# Fitting a minibinder to a DUF6974 protein

The target is a DUF6974 domain-containing protein from Alphaproteobacteria, and the sequence shown may be just one domain of it. Its site combines a helical face, an adjoining sheet and a loop leading into one of the strands.

Target sequence: MTKLMNVTIQTFKTENEMELSISRWDGVKDQFMPLFRDAGLVRYSTSKVWNREGQFQLLHVFEYRDQEAAEACIPIWQKIETKWKEKIENVTSGYRGVLIDQFNFDHHHH

Starting minibinder, 70 residues: MYENYTAEELLEAARKAIGPNGEVVSKSGMLGEFFLQSVDLLAQKDLSEEAREKAKEALRESLEKLREEQ

Modelled complex:
């Protein structure tokens, strides 16, 4: 019942390493999207951060149906790590939120 | 190295790997996220025993991988 929002910032040393990370994720992500959906990930988005001069950052937003869904996704993250073999140094940090208000103004897409 | 750690010992080890701004450095694209989700899940008070054991194992695995990168 209580939706969770996980916001993750991933910072790379160079633009090329950030772009390589995007490309590698793009190459494997389709294998995992059905697993995430079945586990209860409601929405996932990735953005390039544009207002942090001199930094190369990805903003990931994960919306989980509830706490149980977030728990069910841990094995999926574990499986992704098994497939991710190349070393691309990055700094990762995150915020964990409980969704208390939400509006969707796009009535053509669910 | 972490095989016999309790959940509290795993969390203490994890805190040493996390910087003052809540960040972790890794050399695998998703290891940092896997690690942080495992830490945050295990630290929660309202986990079922099954979820707690899954989080404990995930944290142990991610800590071992972080150590191996050094």
């Amino acid at each position: 019942m209580t939706k969770l929002m996980n916001v993750t910032i991933q910072t790379f040393k160079t633009e090329n390493e950030m772009e390589l990370s995007i490309s590698r994720w793009d190459g494997v992500k389709d294998q995992f999207m059905p697993l995430f959906r079945d586990a209860g990930l409601v929405r996932y988005s990735t953005s390039k951060v544009w207002n942090r001069e001199g930094q190369f950052q990805l903003l990931h937003v994960f919306e989980y149906r509830d706490q149980e869904a977030a728990e069910a996704c841990i094995p999926i993250w574990q499986k992704i790590e098994t497939k991710w073999k190349e070393k691309i140094e990055n700094v990762t940090s995150g915020y964990r939120g409980v969704l208390i208000d939400q509006f969707n103004f796009d009535h053509h897409h669910h | 190295m972490y095989e016999n750690y309790t959940a509290e010992e795993l969390l203490e080890a994890a805190r040493k790997a996390i910087g003052p701004n809540g960040e972790v450095v890794s050399k695998s694209g998703m290891l940092g996220e896997f690690f942080l989700q495992s830490v945050d899940l295990l630290a929660q008070k309202d986990l079922s025993e099954e979820a707690r054991e899954k989080a404990k194992e995930a944290l142990r695995e991610s800590l071992e991988k972080l150590r191996e990168e050094q």

The binder's residues 24 to 26 form a strand that pairs with the target's N90 and T92. The following loop reaches toward the target's W25 and W77, while the binder's second and third helices meet the target's helical face from Q67 to E81.

Every effect described here rests on a computed assessment of a predicted structure, and neither structures nor outcomes are measured. Mutations are always in the binder, and each candidate is built on the baseline, the best design up to that point.

## The aromatic pocket and the second helix

What happens when V24I, M30F and S38L enter the starting design together? The modelled interface improves, and this candidate becomes the baseline. In the strand, I24 keeps its backbone hydrogen bond to the target's T92 and adds side-chain contact. In the loop, M30 lay against the target's W25, W77 and I80, whereas F30 sits among W25, H60 and W77, aromatic neighbours that plausibly suit a ring. In the second helix, L38 rests on the target's I74, which serine only grazed. The credit cannot be divided among the three.

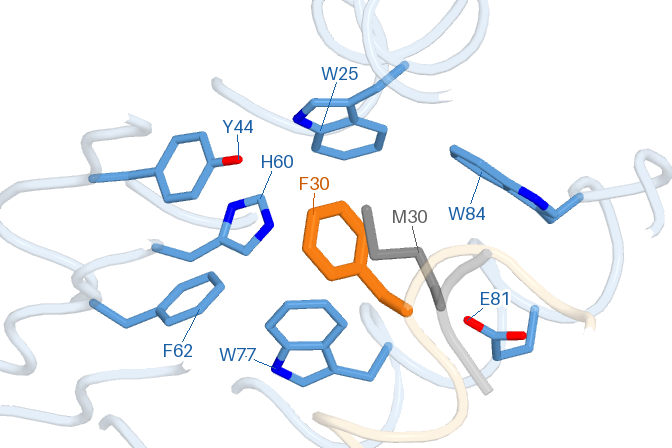
M30F near the target's W25, H60, F62 and W77, with the old side chain gray, the new one orange and target residues blue. The close-ups each come from a single predicted structure, whose polar contacts are dashed; only those that persist from model to model count as bonds in the text.

What does Q37F do in the second helix? It is predicted to strengthen binding and is carried forward. Glutamine hydrogen-bonded to the target's N6 and Y64, and phenylalanine gives that up to lie against A70. Covering nonpolar surface is apparently worth more here than those bonds, which water can also supply.

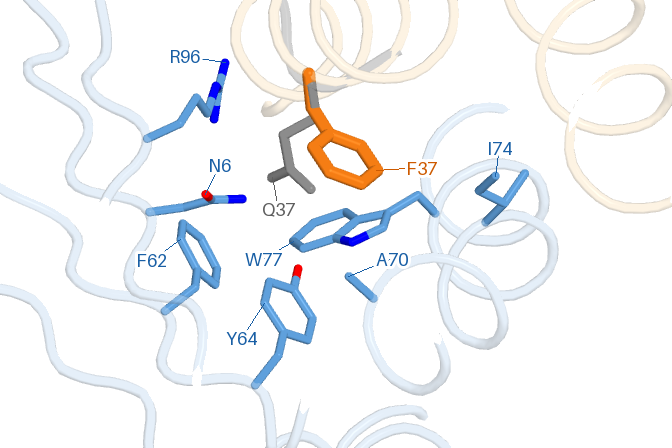
Q37F among the target's N6, Y64, A70, I74 and W77.

How do V25H, D40S and K54Q fare? They score below the baseline. The strand's position 25 shifts from the target's E89 to V91, and Q54, in the third helix, settles against I74. In the second helix, serine cannot keep the salt bridge that D40 made with the target's R96. That lost charge pair is a likely cost, though it is not tested alone.

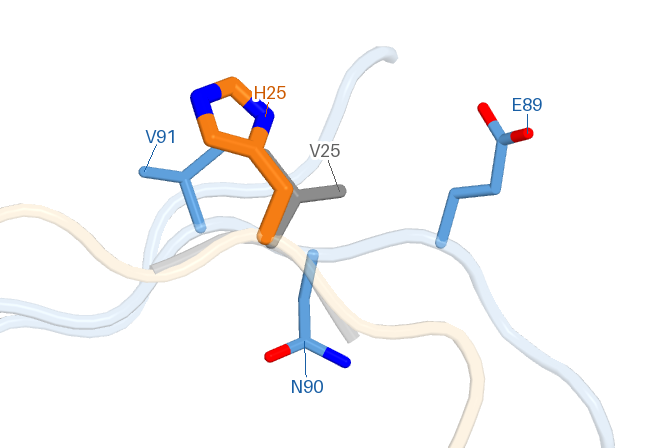
V25H beside the target's E89, N90 and V91.

What about E23A, F37V and A58K? This candidate is predicted to bind far worse, and the model cannot place it reliably. In the baseline, E23 meets the target's V91 just before the binder's strand, F37 covers A70, and A58 in the third helix lies against Q78. Two side chains shrink while a snug alanine becomes a long lysine, so there are several possible causes.

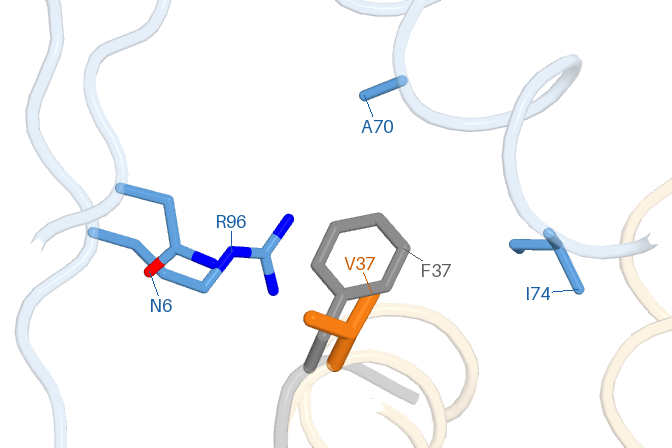
F37V with the target's N6, A70, I74 and R96.

Where do K27L, F34Y and F37A lead? The modelled interface deteriorates sharply. In the loop, L27 keeps the backbone bond to the target's I88 but leaves K87. In the second helix, Y34 retains phenylalanine's contacts with the target's I74, W77 and Q78, and adds a hydrogen bond to Q78 and contact with E81. A37 touches I74 instead of A70. Losing the ring at 37 may outweigh the new bond, although the other mutations could contribute.

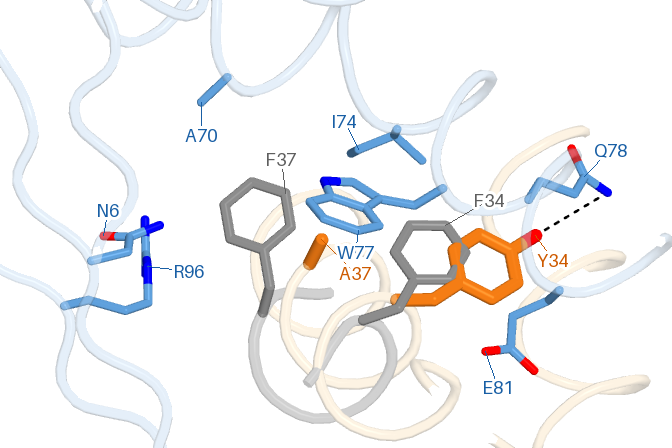
F34Y and F37A near the target's A70, I74, W77, Q78 and E81.

## The strand, the loop and the neighbouring helix

What follows from S26Y, at the end of the binder's strand? It is predicted to weaken binding. Tyrosine preserves the backbone pairing with the target's N90 and reaches E81, but the binder's S28 loses its hydrogen bonds to both. The bulky ring seems to disturb the neighbouring loop more than its added contact repays.

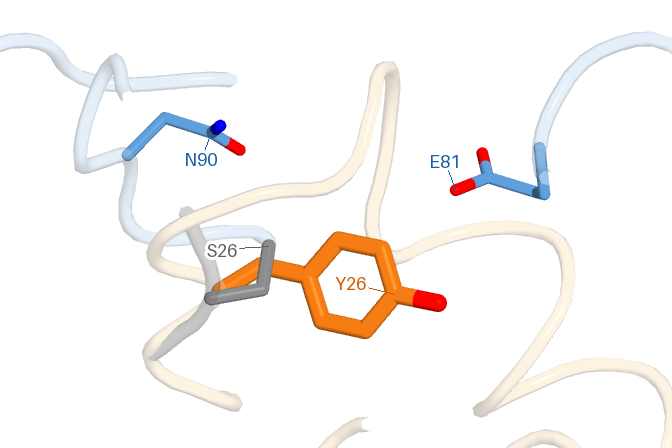
S26Y with the target's E81 and N90.

How does the design respond to I24N, S28M and L47A? It scores far below the baseline, with no trustworthy arrangement of the complex. Previously, I24 paired with the target's T92, S28 bonded to E81 and N90, and the loop residue L47 brushed Q67 and E71. Asparagine favors strands less than isoleucine does, and methionine lacks serine's hydroxyl. Either could matter.

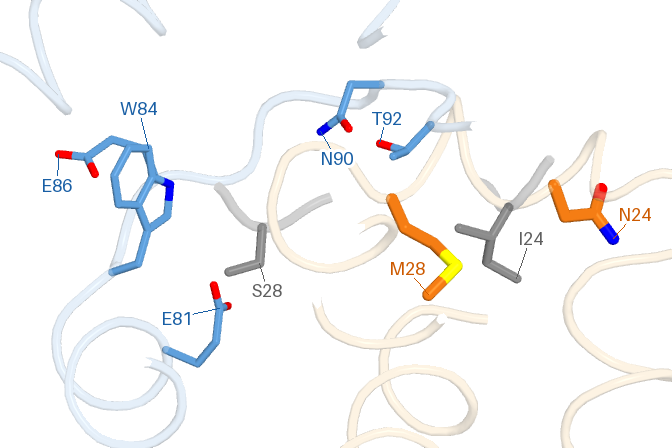
S28M and I24N, laid onto the earlier design's pose, near the target's E81, W84, N90 and T92.

What does F37E do on its own? Predicted binding weakens greatly. Glutamate leaves the target's A70 and hydrogen-bonds to N6, as the original glutamine did. Both polar residues score below phenylalanine in single mutations, which suggests that this spot rewards nonpolar bulk. A charge may also be costly to shield from water here.

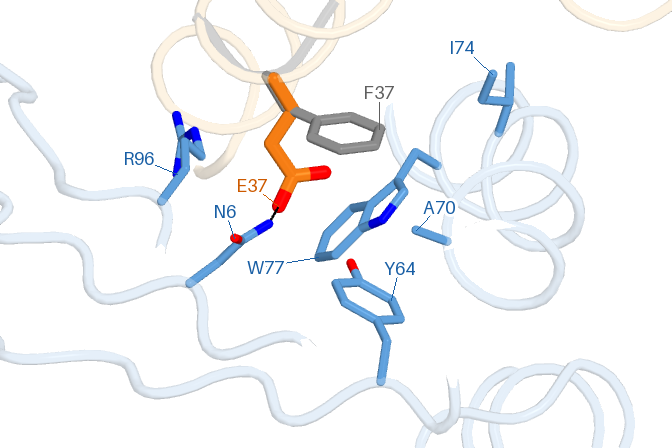
F37E among the target's N6, Y64, A70, I74 and R96.

What comes of K27F, S28H and A55L? The candidate is predicted to bind worse. F27 reproduces lysine's contacts with the target's K87, I88 and E89, while H28 trades serine's bond to E81 for one to the W84 backbone. In the third helix, L55 presses on the target's I74, which alanine scarcely reached. The binder's L41 and A51 both lose the target's E71, so the extra bulk may shift the helices.

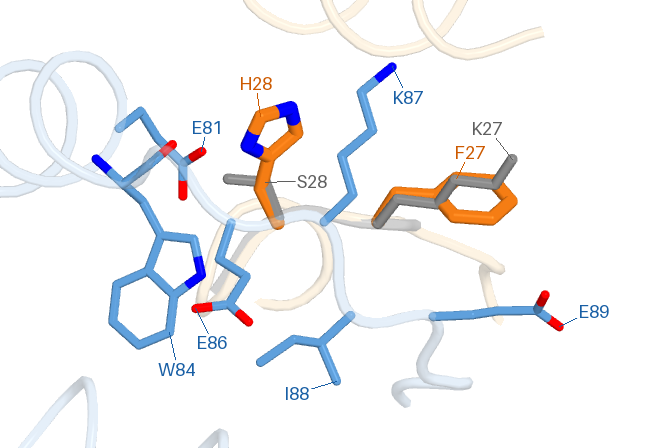
K27F and S28H beside the target's E81, W84, K87, I88 and E89.

## The helical face and the sheet edge

What is the effect of K54Q alone? The modelled interface is essentially unchanged, and the baseline stays. Glutamine lies against the target's I74, which lysine only skimmed, but this contact seems to count for little. It also suggests that the earlier decline with V25H and D40S owed more to those two.

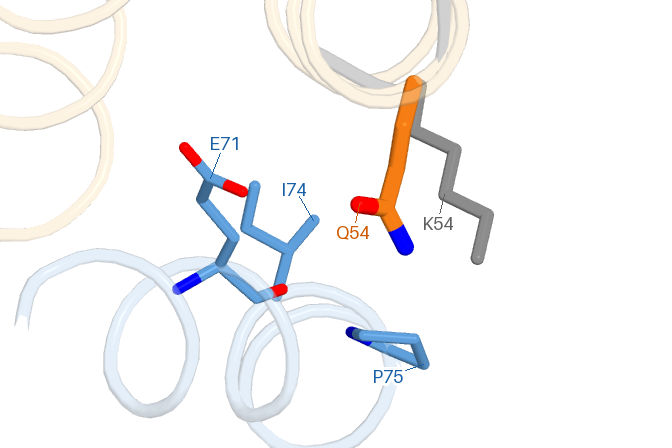
K54Q opposite the target's E71, I74 and P75.

How do L31F, L36F and Q44S compare with the baseline? They score below it. At the start of the second helix, F31 keeps leucine's contact and backbone bond with the target's E81. F36 extends from the target's T92 and S93 to R96, and S44, just past the helix, still bonds to Q67. However, the binder's F34 and L38 lose the target's I74. The larger ring at 36 may nudge the helix out of position.

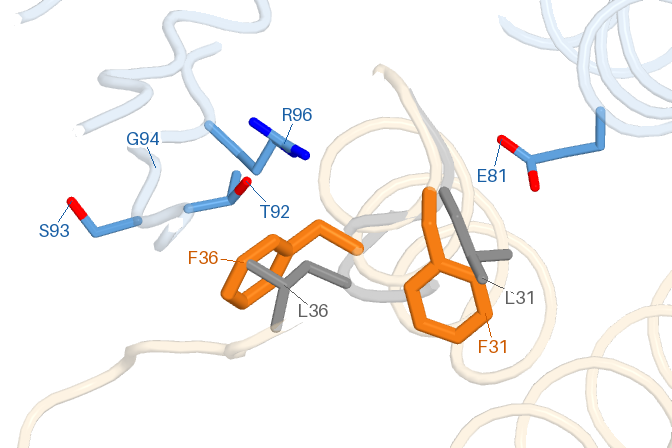
L36F and L31F with the target's E81, T92, S93 and R96.

And K27P, L31F and K54Q together? They are predicted to strengthen binding, and all three join the baseline. Proline gives up lysine's backbone bond to the target's I88 and most of its contact with K87 and E89. F31 holds the target's E81 as leucine did, and Q54 only skims the helical face. The binder's loop rearranges: S28 releases the target's E81 and N90, while G29 bonds to N90. The binder's F37 also reaches the target's W77.

Proline may stiffen the loop in a useful shape, but it is never tested alone, and the contacts do not settle the cause.

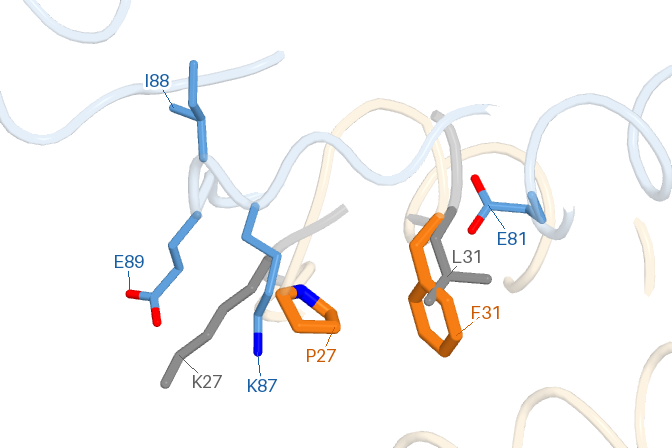
K27P and L31F near the target's E81, K87, I88 and E89.

What do I24Q, L36Q and K65E bring? A steep deterioration of the modelled interface, leaving the binder's position uncertain. In the baseline, I24 and L36 both meet the target's T92, with L36 also covering S93, while K65 in the third helix is only marginally in touch with E81. The glutamines plausibly weaken a nonpolar patch over the target's strand, and E65 could repel E81.

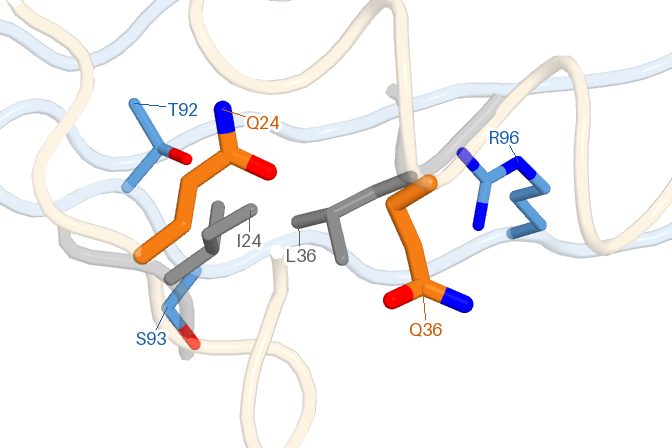
I24Q and L36Q with the target's T92, S93 and R96.

## The pocket and the rim

How does the interface take V25I, F30Y and L38W? Binding is predicted to be much weaker. I25 meets the target's E89 as valine did. Y30 hydrogen-bonds to the target's Y44 and touches Q10, but loses phenylalanine's contacts with F62 and W77. W38 spreads across the target's I74, W77 and Q78, where leucine made little contact, and the binder's F31 loses E81. The hydroxyl may pull the ring out of its seat, or tryptophan may wedge the helices apart.

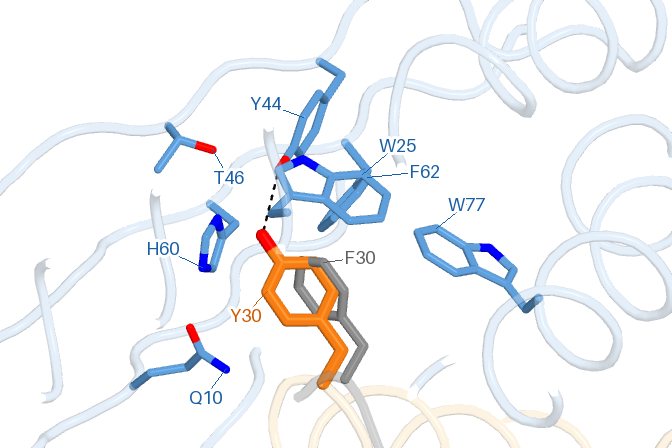
F30Y among the target's Q10, W25, Y44, H60, F62 and W77.

What happens with E23F, Q54H and E61R? This candidate scores far below the baseline. F23 keeps glutamate's contact with the target's V91 and adds S93. In the third helix, positions 54 and 61 remain only faintly in touch with the target's I74 and Q78, respectively. These contacts do not explain so large a drop.

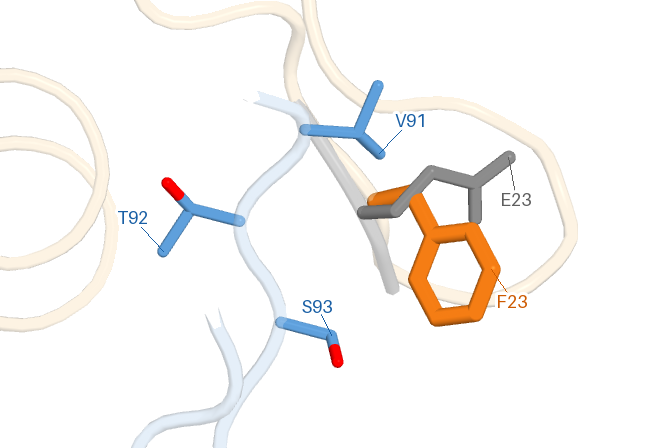
E23F beside the target's V91, T92 and S93.

What does S48G do in the loop between the second and third helices? Predicted binding stays about the same, and the baseline keeps its serine. Glycine loses the hydrogen bond to the target's E71 and makes no consistent contact. Such a bond at the rim probably competes with water and contributes little.

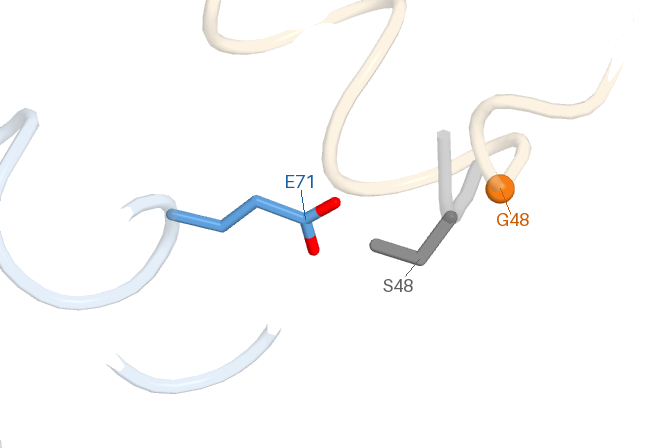
S48G near the target's E71.

## The strand and the second helix

Where do I24L, P27A and F37L leave the design? It is predicted to bind worse. L24 maintains the pairing with the target's T92. A27 restores the backbone bond to the target's I88, and the binder's S28 regains E81 and N90. L37 retains the target's R96 but loses the ring's contacts with A70 and W77. Leucine may be too small here, or the loop may miss its proline.

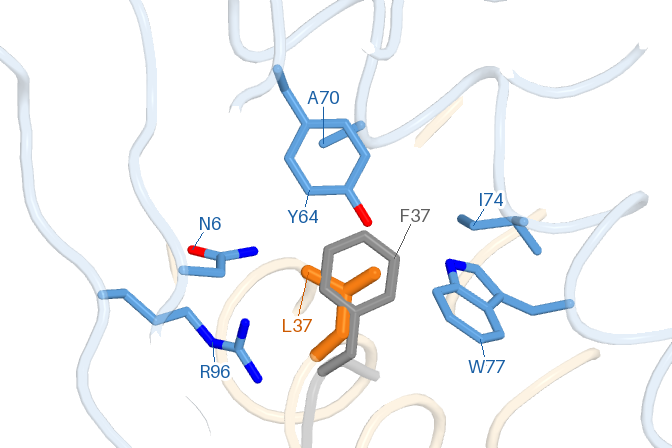
F37L among the target's A70, I74, W77 and R96.

What about F31N, G32V and A51M? The modelled interface deteriorates severely, and no dependable binding geometry emerges. In the baseline, F31 lies on the target's E81, G32 passes near T92, and A51 in the third helix sits against E71. Asparagine removes a broad contact surface, while valine and methionine add bulk where room may be scarce. Their effects cannot be separated.

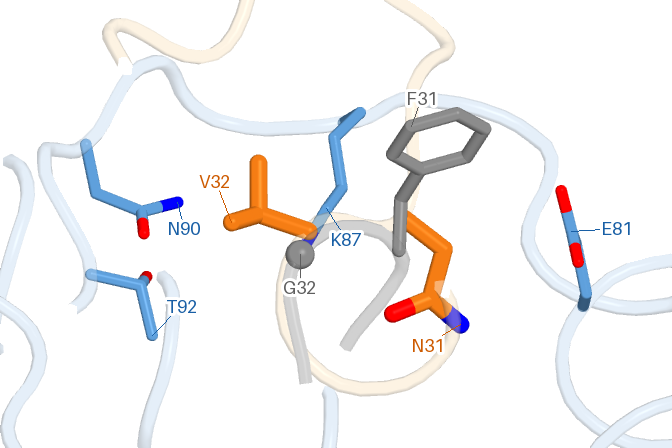
F31N and G32V with the target's E81, K87, N90 and T92.

## The whole interface

The best design carries V24I, K27P, M30F, L31F, Q37F, S38L and K54Q. It is predicted to bind far better than the starting design, and its interface is modelled with confidence.

Final sequence: MYENYTAEELLEAARKAIGPNGEIVSPSGFFGEFFLFLVDLLAQKDLSEEAREQAKEALRESLEKLREEQ

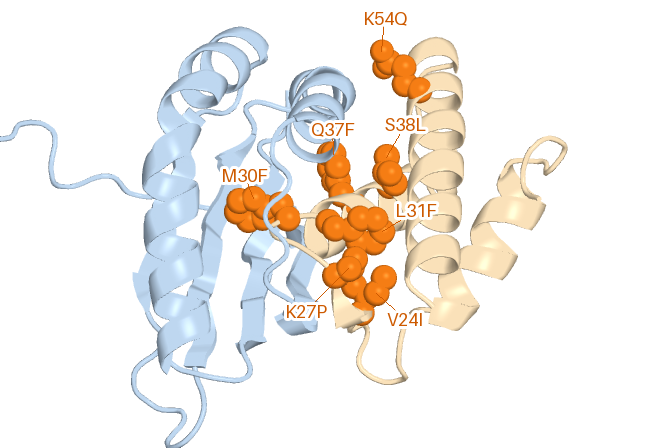
The whole final complex, with the target pale blue, the binder pale orange and side chains that differ from the start as orange spheres.

The predictions favor a binder that pairs a strand with the target's N90 and T92 and lays aromatic rings across the pocket and helical face. The clearest preference is phenylalanine at binder position 37, against the target's A70, W77 and R96. The binder's F30 occupies the pocket formed by the target's W25, H60, F62 and W77, and F34 covers I74, W77, Q78 and E81, though neither is tested alone.

Around that core, the favored binder has a branched nonpolar residue at 24, serine at 26, proline at 27 together with phenylalanine at 31, and leucine at 36. Its D40 forms a salt bridge with the target's R96. Positions 48 and 54 tolerate the single mutations tried.

The predictions argue most directly against a polar or acidic residue at 37 and tyrosine at 26. Evidence from combined mutations also discourages smaller residues at 37, polar ones at 24, 31 and 36, tyrosine at 30 or 34, and added bulk at 28, 32, 38, 51 or 58. On this target, a new hydrogen bond is not expected to make up for a well-seated ring.